A tryptophan on one strand of a DUF4412 domain-containing protein from Dyadobacter offers a broad aromatic surface to an approaching helix. This protein is the target, and its partner is a 63-residue minibinder that faces it with two helices. All structures here are computer models, and their effects on binding are predicted, not measured.

Target sequence: MMRYIILALLLIFNKACNGQKKAQMERFDITNFKKKAVKGEHIYITEDKIKVRQWQSSSEVFIQESSGINSTELLYQEFYSDSGFLKLSGKEFHGFSIGLWKEFSRSGMITKEWNEDEGYEFTIEELDVKMKALGVNIRFLQSGVSVMKAKVGRPEYVVTYPVDDNPYEVRKLSIDGITGQTLTEEIVKIRH

Starting binder: MSLPEILQRLIDILDYLFAQIKWDIKFRGGIPDEVVDAYEKALREWKAIRPKLKPYIVSEEQQ

The two are predicted to dock like this:
């Protein structure tokens, strides 16, 4: 199970497949989805602790989201509704797109790709190191952390996390997406 | 502004708005379940549309 997810992730990052041969054919099990879906959605957890959510977004596309139960990273995939072949694949971190995204034709050829990290010279790996130095784990869902990517101007990360045992306050950092410098820091009062 | 620049700005703005609403749901509390459900449906629609816009911005001007 884990190996197939690792292989799917490798398809996302394998630039050598561009224009030379058909991408690996990953298939959505349409029959199983139609049998198992409840109110248009099928949600399950694999033995390897991967949470999978499936739904049909249009008459033409099925969508699948896959993530480790405790992970802030998620694999987003679209599949053609007629064949079940992979149409689109990419990753999300805290709900925003990261890394290389690929679109495929019905015949399995890569037709488009783009990098969602463009403009962010300070990487998520470097952000993780910075935040760990502050005692904050941005890769663990239960840490209570939120990371946002803000690109309305200069690229930024906005990291929000609990402070001490105070349930009424969070710390919110704006971090330069190019240099990794903390631009602003504030304590935000919240209510439950 | 060119059309690709307008589209990129709209993507960036929508990404920010969805992220801000997610932040409010996570940290402010007291948001009714029906509002959370509506947000999640809207986000799924945005996720389906967004990838169709990104390649348009980079376009095939390279040939």
């Amino acid at each position: 199970m884990m190996r197939y997810i690792i292989l799917a992730l490798l398809l996302i990052f394998n630039k050598a497949c561009n224009g030379q041969k058909k991408a690996q054919m990953e298939r959505f099990d349409i029959t199983n989805f139609k049998k198992k879906a409840v109110k248009g959605e099928h949600i399950y957890i694999t033995e390897d602790k991967i949470k999978v959510r499936q739904w049909q977004s249009s008459s033409e596309v099925f969508i699948q989201e896959s993530s480790g139960i405790n992970s802030t990273e998620l694999l987003y995939q679209e599949f053609y509704s007629d064949s079940g072949f992979l149409k689109l694949s990419g990753k999300e971190f805290h709900g925003f797109s990261i890394g290389l995204w690929k679109e495929f034709s019905r015949s399995g050829m890569i037709t488009k790709e783009w990098n969602e990290d463009e403009g962010y010279e300070f990487t998520i790996e470097e952000l993780d190191v910075k935040m760990k130095a502050l005692g904050v784990n941005i890769r663990f869902l239960q840490s209570g952390v939120s990371v946002m990517k803000a690109k309305v101007g200069r690229p930024e990360y906005v990291v929000t996390y609990p402070v001490d045992d105070n349930p009424y306050e969070v710390r919110k950092l704006s971090i330069d997406g190019i240099t990794g410098q903390t631009l602003t820091e504030e304590i935000v009062k919240i209510r439950h | 502004m060119s059309l690709p620049e307008i589209l990129q700005r709209l993507i960036d703005i929508l990404d920010y708005l969805f992220a801000q609403i997610k932040w409010d749901i996570k940290f402010r509390g007291g948001i009714p379940d029906e509002v959370v459900d509506a947000y999640e449906k809207a986000l799924r629609e945005w996720k389906a549309i967004r990838p169709k816009l990104k390649p348009y911005i980079v376009s095939e001007e390279q040939q």

The tryptophan is target W114. Every substitution is made in the binder, and each design is compared with its parent, the best design so far.

## Design 1: P51I and K54I

P51I and K54I, both in helix 2, leave predicted affinity about the same. I51 keeps target L88 and trades W114 for Y76 and W101. I54 still lies against W114 but cannot pair with target E116, and binder K47 loses target E65 and Y76. Gains and losses may cancel, and the starting binder remains the parent.

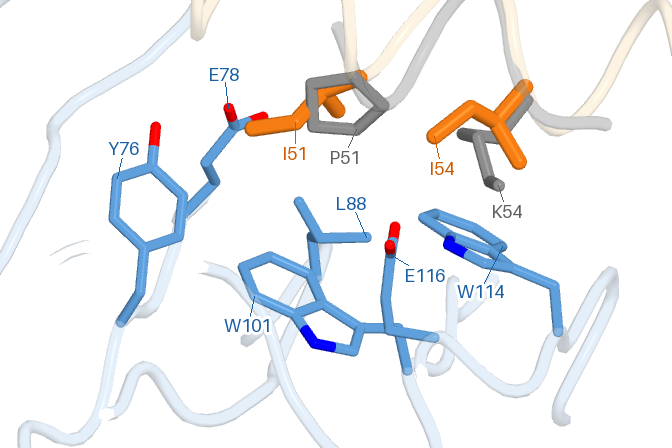
P51I and K54I near target Y76, L88, W114 and E116, with old side chains gray, new ones orange and target residues blue. In every panel, a dashed line is a polar contact in that particular model; the description keeps to bonds found in a majority of the models.

## Design 2: R44K and I49L

With R44K and I49L in helix 2, predicted binding is essentially unchanged. Lysine reproduces the arginine's salt bridge to target E41 and its packing on W55, still near the like-charged R53. Neither residue at 49 engages the target steadily. The parent stays.

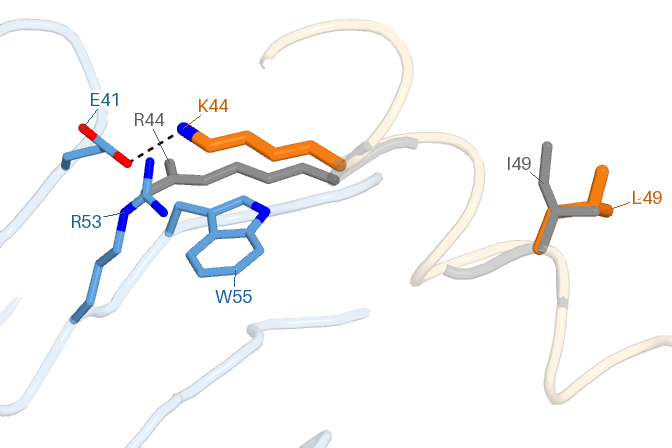
R44K and I49L with target E41, R53 and W55.

## Design 3: K22R and R44H

K22R and R44H are predicted to impair binding. In helix 1, R22 preserves the hydrogen bond to the backbone of target H94. H44 keeps target W55 but, being shorter and mostly neutral, loses the E41 salt bridge, which is the likelier cost.

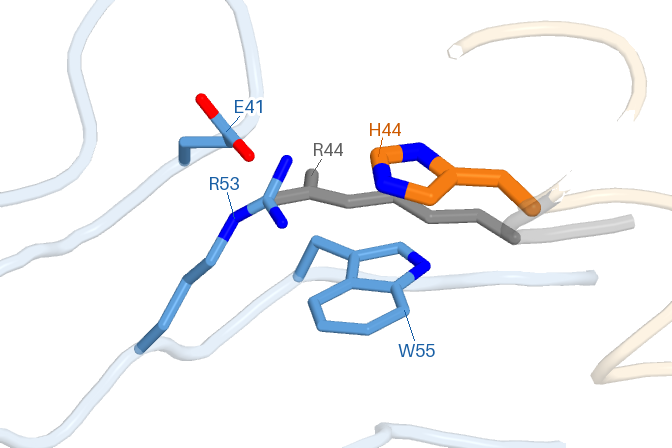
R44H with target E41, R53 and W55.

## Design 4: K22L and K26E

Predicted affinity falls with K22L and K26E. The parent's helix 1 lysines donate hydrogen bonds to the target backbone, K22 at H94 and K26 at V145, and K26 also rests on G144. Neither replacement side chain is a donor: L22 has no lasting contact, and E26 only grazes target S146.

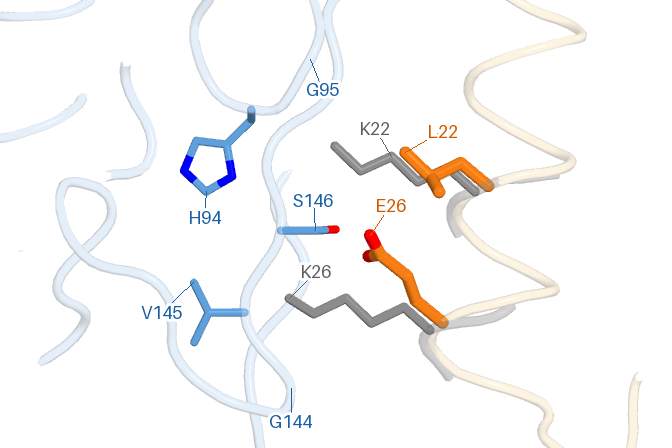
K22L and K26E with target H94, G144, V145 and S146.

## Design 5: Q20N and W23F

Q20N and W23F, in helix 1, lower predicted affinity. Either residue at 20 just brushes target M148, so position 23 is the more probable cause. Tryptophan covers target M148 and T160 and hydrogen-bonds to T160. The smaller phenylalanine, lacking a ring NH, keeps only the T160 packing.

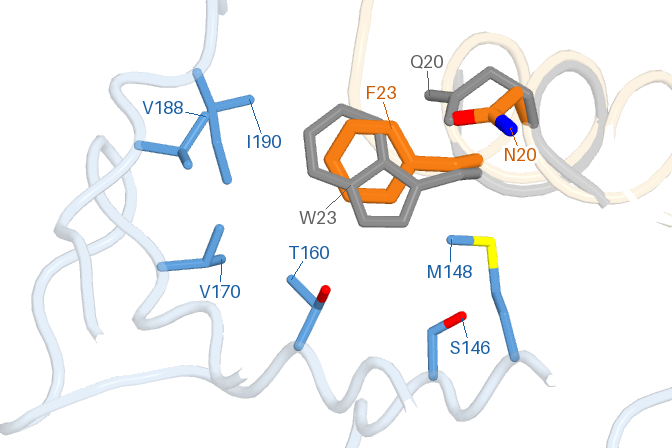
Q20N and W23F with target S146, M148 and T160.

## Design 6: R44T and A48G

Together, R44T and A48G are predicted to impair binding. T44 reaches neither E41 nor W55 on the target, and G48 gives up alanine's light contacts while possibly loosening helix 2. Binder K47 also leaves target Y76, and binder K54 loses target E116.

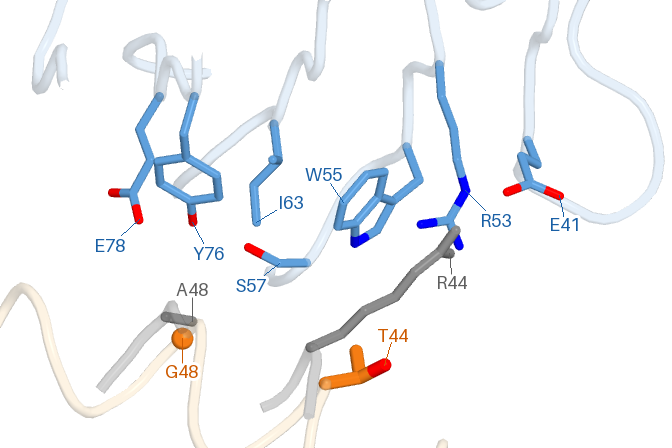
R44T and A48G with target E41, W55, S57 and I63.

## Design 7: A19R and R50Q

A19R and R50Q make predicted affinity fall sharply. No reliable pose emerges, so only the parent offers clues. Its small A19 sits against target M148, where arginine may not fit, and glutamine lacks the charge that pairs R50 with target E116.

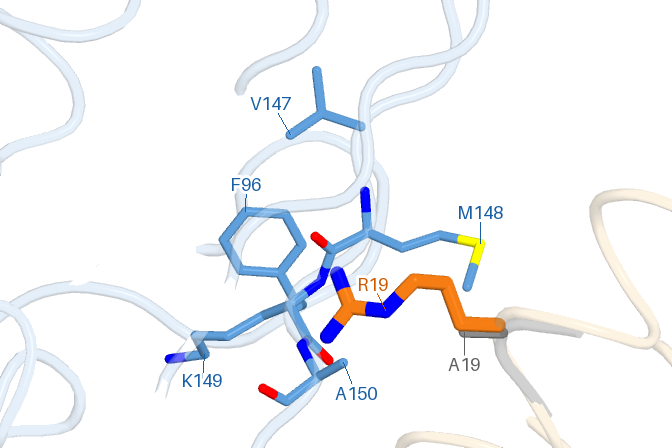
A19R laid onto the parent's pose, near target F96, M148 and A150.

## Design 8: R9A and F27K

R9A and F27K, in helix 1, are predicted to impair binding severely. F27 lies across target S146, T160, V170 and I190, a largely nonpolar patch that K27 fails to engage. The binder shifts: A9, unlike R9, meets target V152, while binder D12 and Y16 lose contacts around that loop. Removing the ring plausibly unseats the helix.

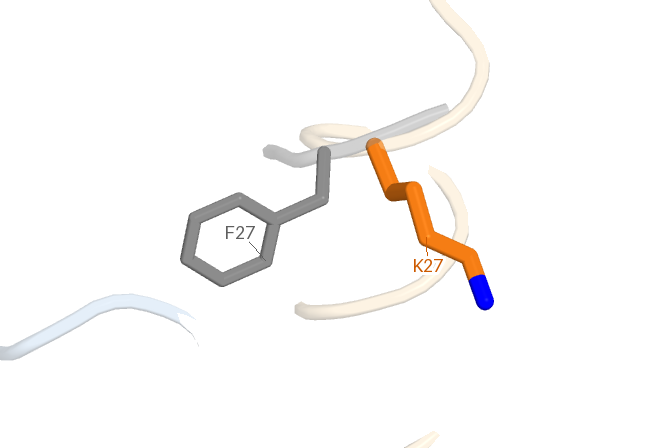
F27K, with the parent laid onto the new pose and no target residue close enough to draw.

## Design 9: R44F and P55D

For R44F and P55D, predicted affinity falls. The binder adopts a different pose, with F44 away from target E41 and W55 and against S57, V61 and E78. D55 forms a salt bridge with target K112 but abandons proline's packing on K112 and W114.

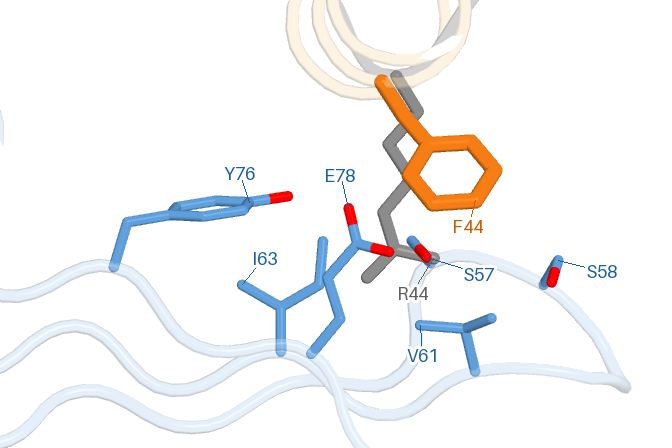
R44F near target S57, V61 and E78, with the parent laid onto the new pose.

## Design 10: R9L and K54W

The pair R9L and K54W is predicted to weaken binding. Position 9 stays clear of the target. W54 lies against target K112 and W114 but forfeits the E116 salt bridge, and binder Y16 loses target V152. Design 1 gives up the same bridge without a net penalty, so that loss is an incomplete explanation.

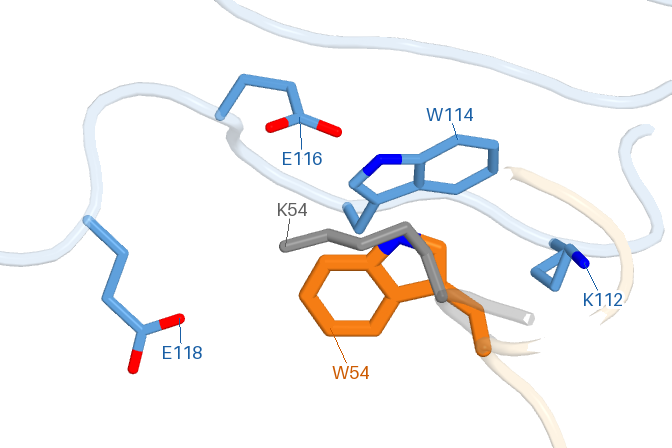
K54W with target K112, W114 and E116.

## Design 11: K22M and K47N

K22M and K47N bring a steep fall in predicted affinity. The model finds no dependable pose. In the parent, K47 pairs with target E65 and E92 and rests on Y76, a role needing length and charge that asparagine lacks. Methionine also removes the donor to target H94.

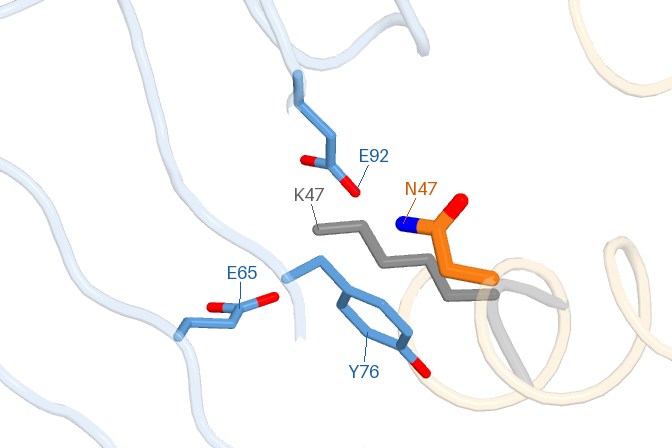
K47N laid onto the parent's pose, near target E65, Y76 and E92.

## Design 12: K26R and K47R

K26R and K47R are predicted to impair binding greatly. R26 bonds to the backbone of target L141 instead of V145, and R47 keeps its salt bridges but leaves target Y76. Although binder W23 and R50 find new partners, binder Y16, K22 and W23 lose target V152, H94 and M148, respectively. Charge is conserved, so side-chain shape probably matters.

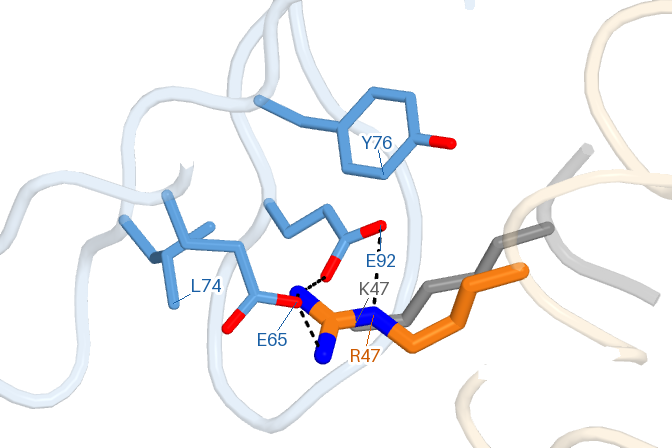
K47R with target E65, Y76 and E92.

## Design 13: R50K and K54Q

Predicted affinity drops sharply with R50K and K54Q. Both parent residues pair with target E116. Glutamine removes one charge, and lysine offers less reach and fewer donors than arginine, but with no trustworthy pose this explanation is tentative.

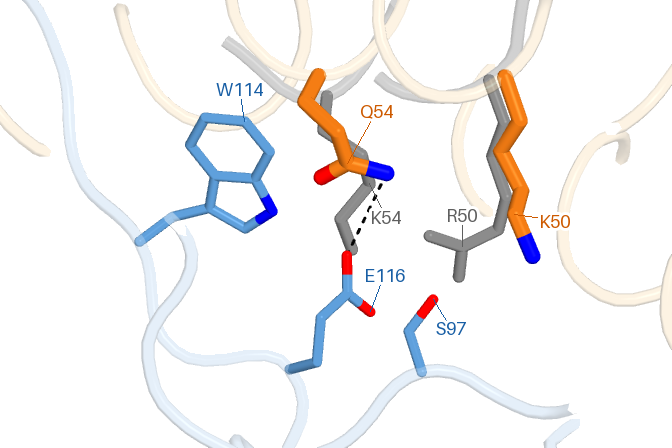
R50K and K54Q with target S97, W114 and E116.

## Design 14: A48P and K52R

A48P and K52R are predicted to improve binding. In helix 2, proline's ring settles against target S57 and I63, which alanine only skims. R52 forms a salt bridge with target E78, despite the nearby positive K87, where lysine has no steady partner. Either change may contribute, and both pass into the new parent.

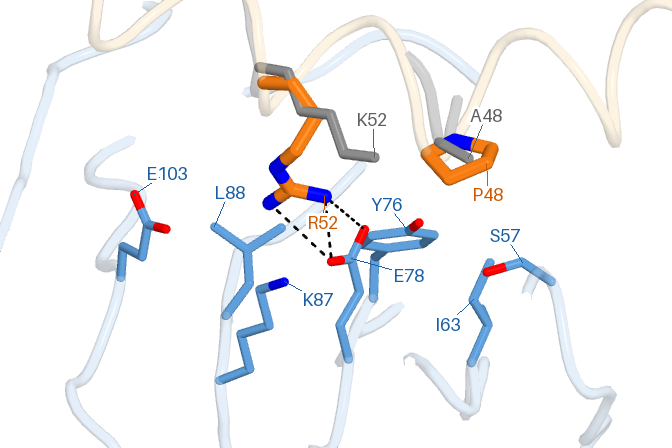
A48P and K52R with target S57, I63, E78 and K87.

## Design 15: R50Y and R52K

With R50Y and R52K, predicted affinity falls steeply. In this parent, R50 hydrogen-bonds to target S97 and pairs with E116. Y50 packs against and hydrogen-bonds to E116, but carries no charge. K52 loses target E78, and in helix 1, W23 and F27 slip off target M148 and T160, respectively.

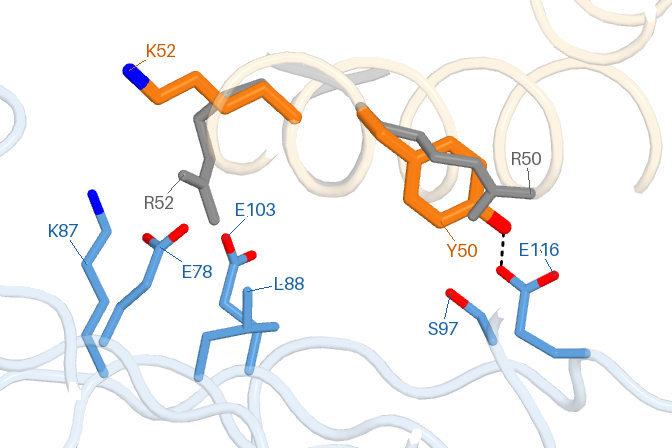
R50Y and R52K with target E78, S97 and E116.

## Design 16: R28L and R50K

R28L and R50K are predicted to impair binding severely. No convincing pose remains. R28, in helix 1, hardly reaches target R191, so suspicion falls on position 50. Every design replacing R50 fares far worse, although each carries a second substitution.

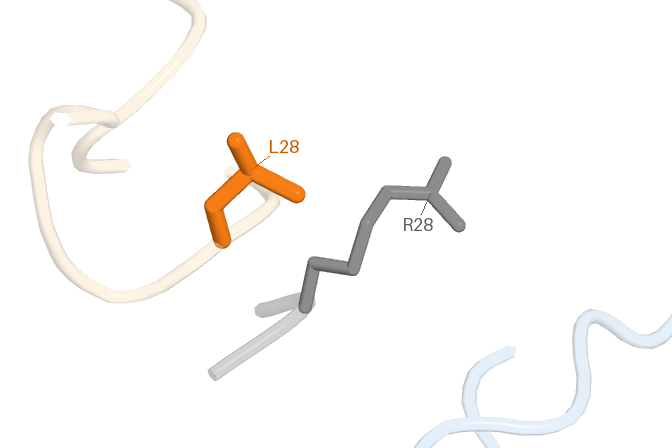
R28L laid onto the parent's pose, with no target residue close enough to draw.

## Design 17: P51A and P55I

P51A and P55I raise predicted affinity. A51 withdraws from target W114 and only brushes E78 and L88. I55 keeps target K112 and W114 and adds E103, while binder V58 joins it against W114 and binder R50 loses target S97. Replacing these prolines may also steady helix 2. Both substitutions are kept.

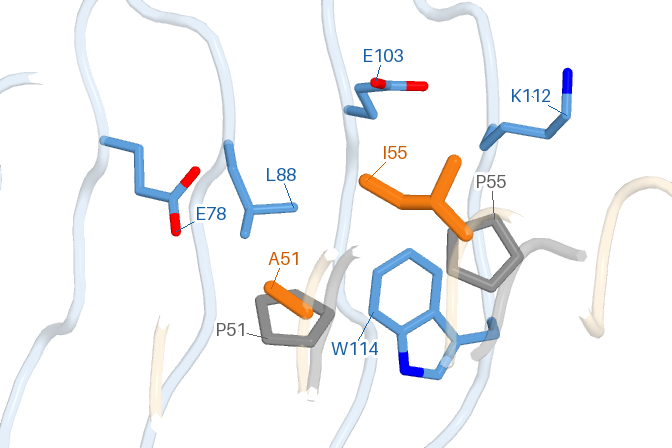
P51A and P55I with target L88, E103, K112 and W114.

## What the target favors

Design 17 is the best overall. It carries A48P, P51A, K52R and P55I, has a confidently modelled interface, and is predicted to bind far better than the starting binder.

Final binder: MSLPEILQRLIDILDYLFAQIKWDIKFRGGIPDEVVDAYEKALREWKPIRARLKIYIVSEEQQ

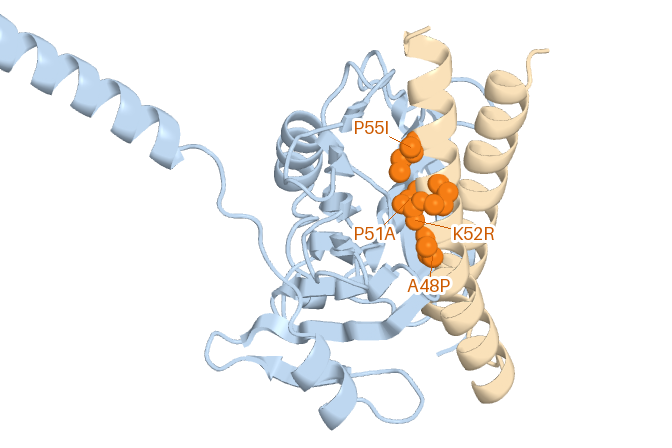
The final complex, with the target pale blue, the binder pale orange and side chains changed from the start as orange spheres.

On helix 1, the predictions favor aromatic Y16, W23 and F27, together with a small A19, across the target surface around M148 and T160. K22 and K26 supply hydrogen bonds to the backbone of neighboring target loops.

On helix 2, they favor long positive side chains facing the target's glutamates: arginine or lysine at 44 for E41, K47 for E65 and E92, R50 for E116 and R52 for E78. Nonpolar packing completes the interface, with binder P48 against target S57 and I63, and binder I55, V58 and the stem of K54 against W114.

Because the substitutions come in pairs, individual effects remain inferences. Even so, the predictions argue against removing these charges, shrinking W23, charging position 27 or crowding position 19, and against assuming that lysine and arginine are interchangeable at 26, 47, 50 or 52.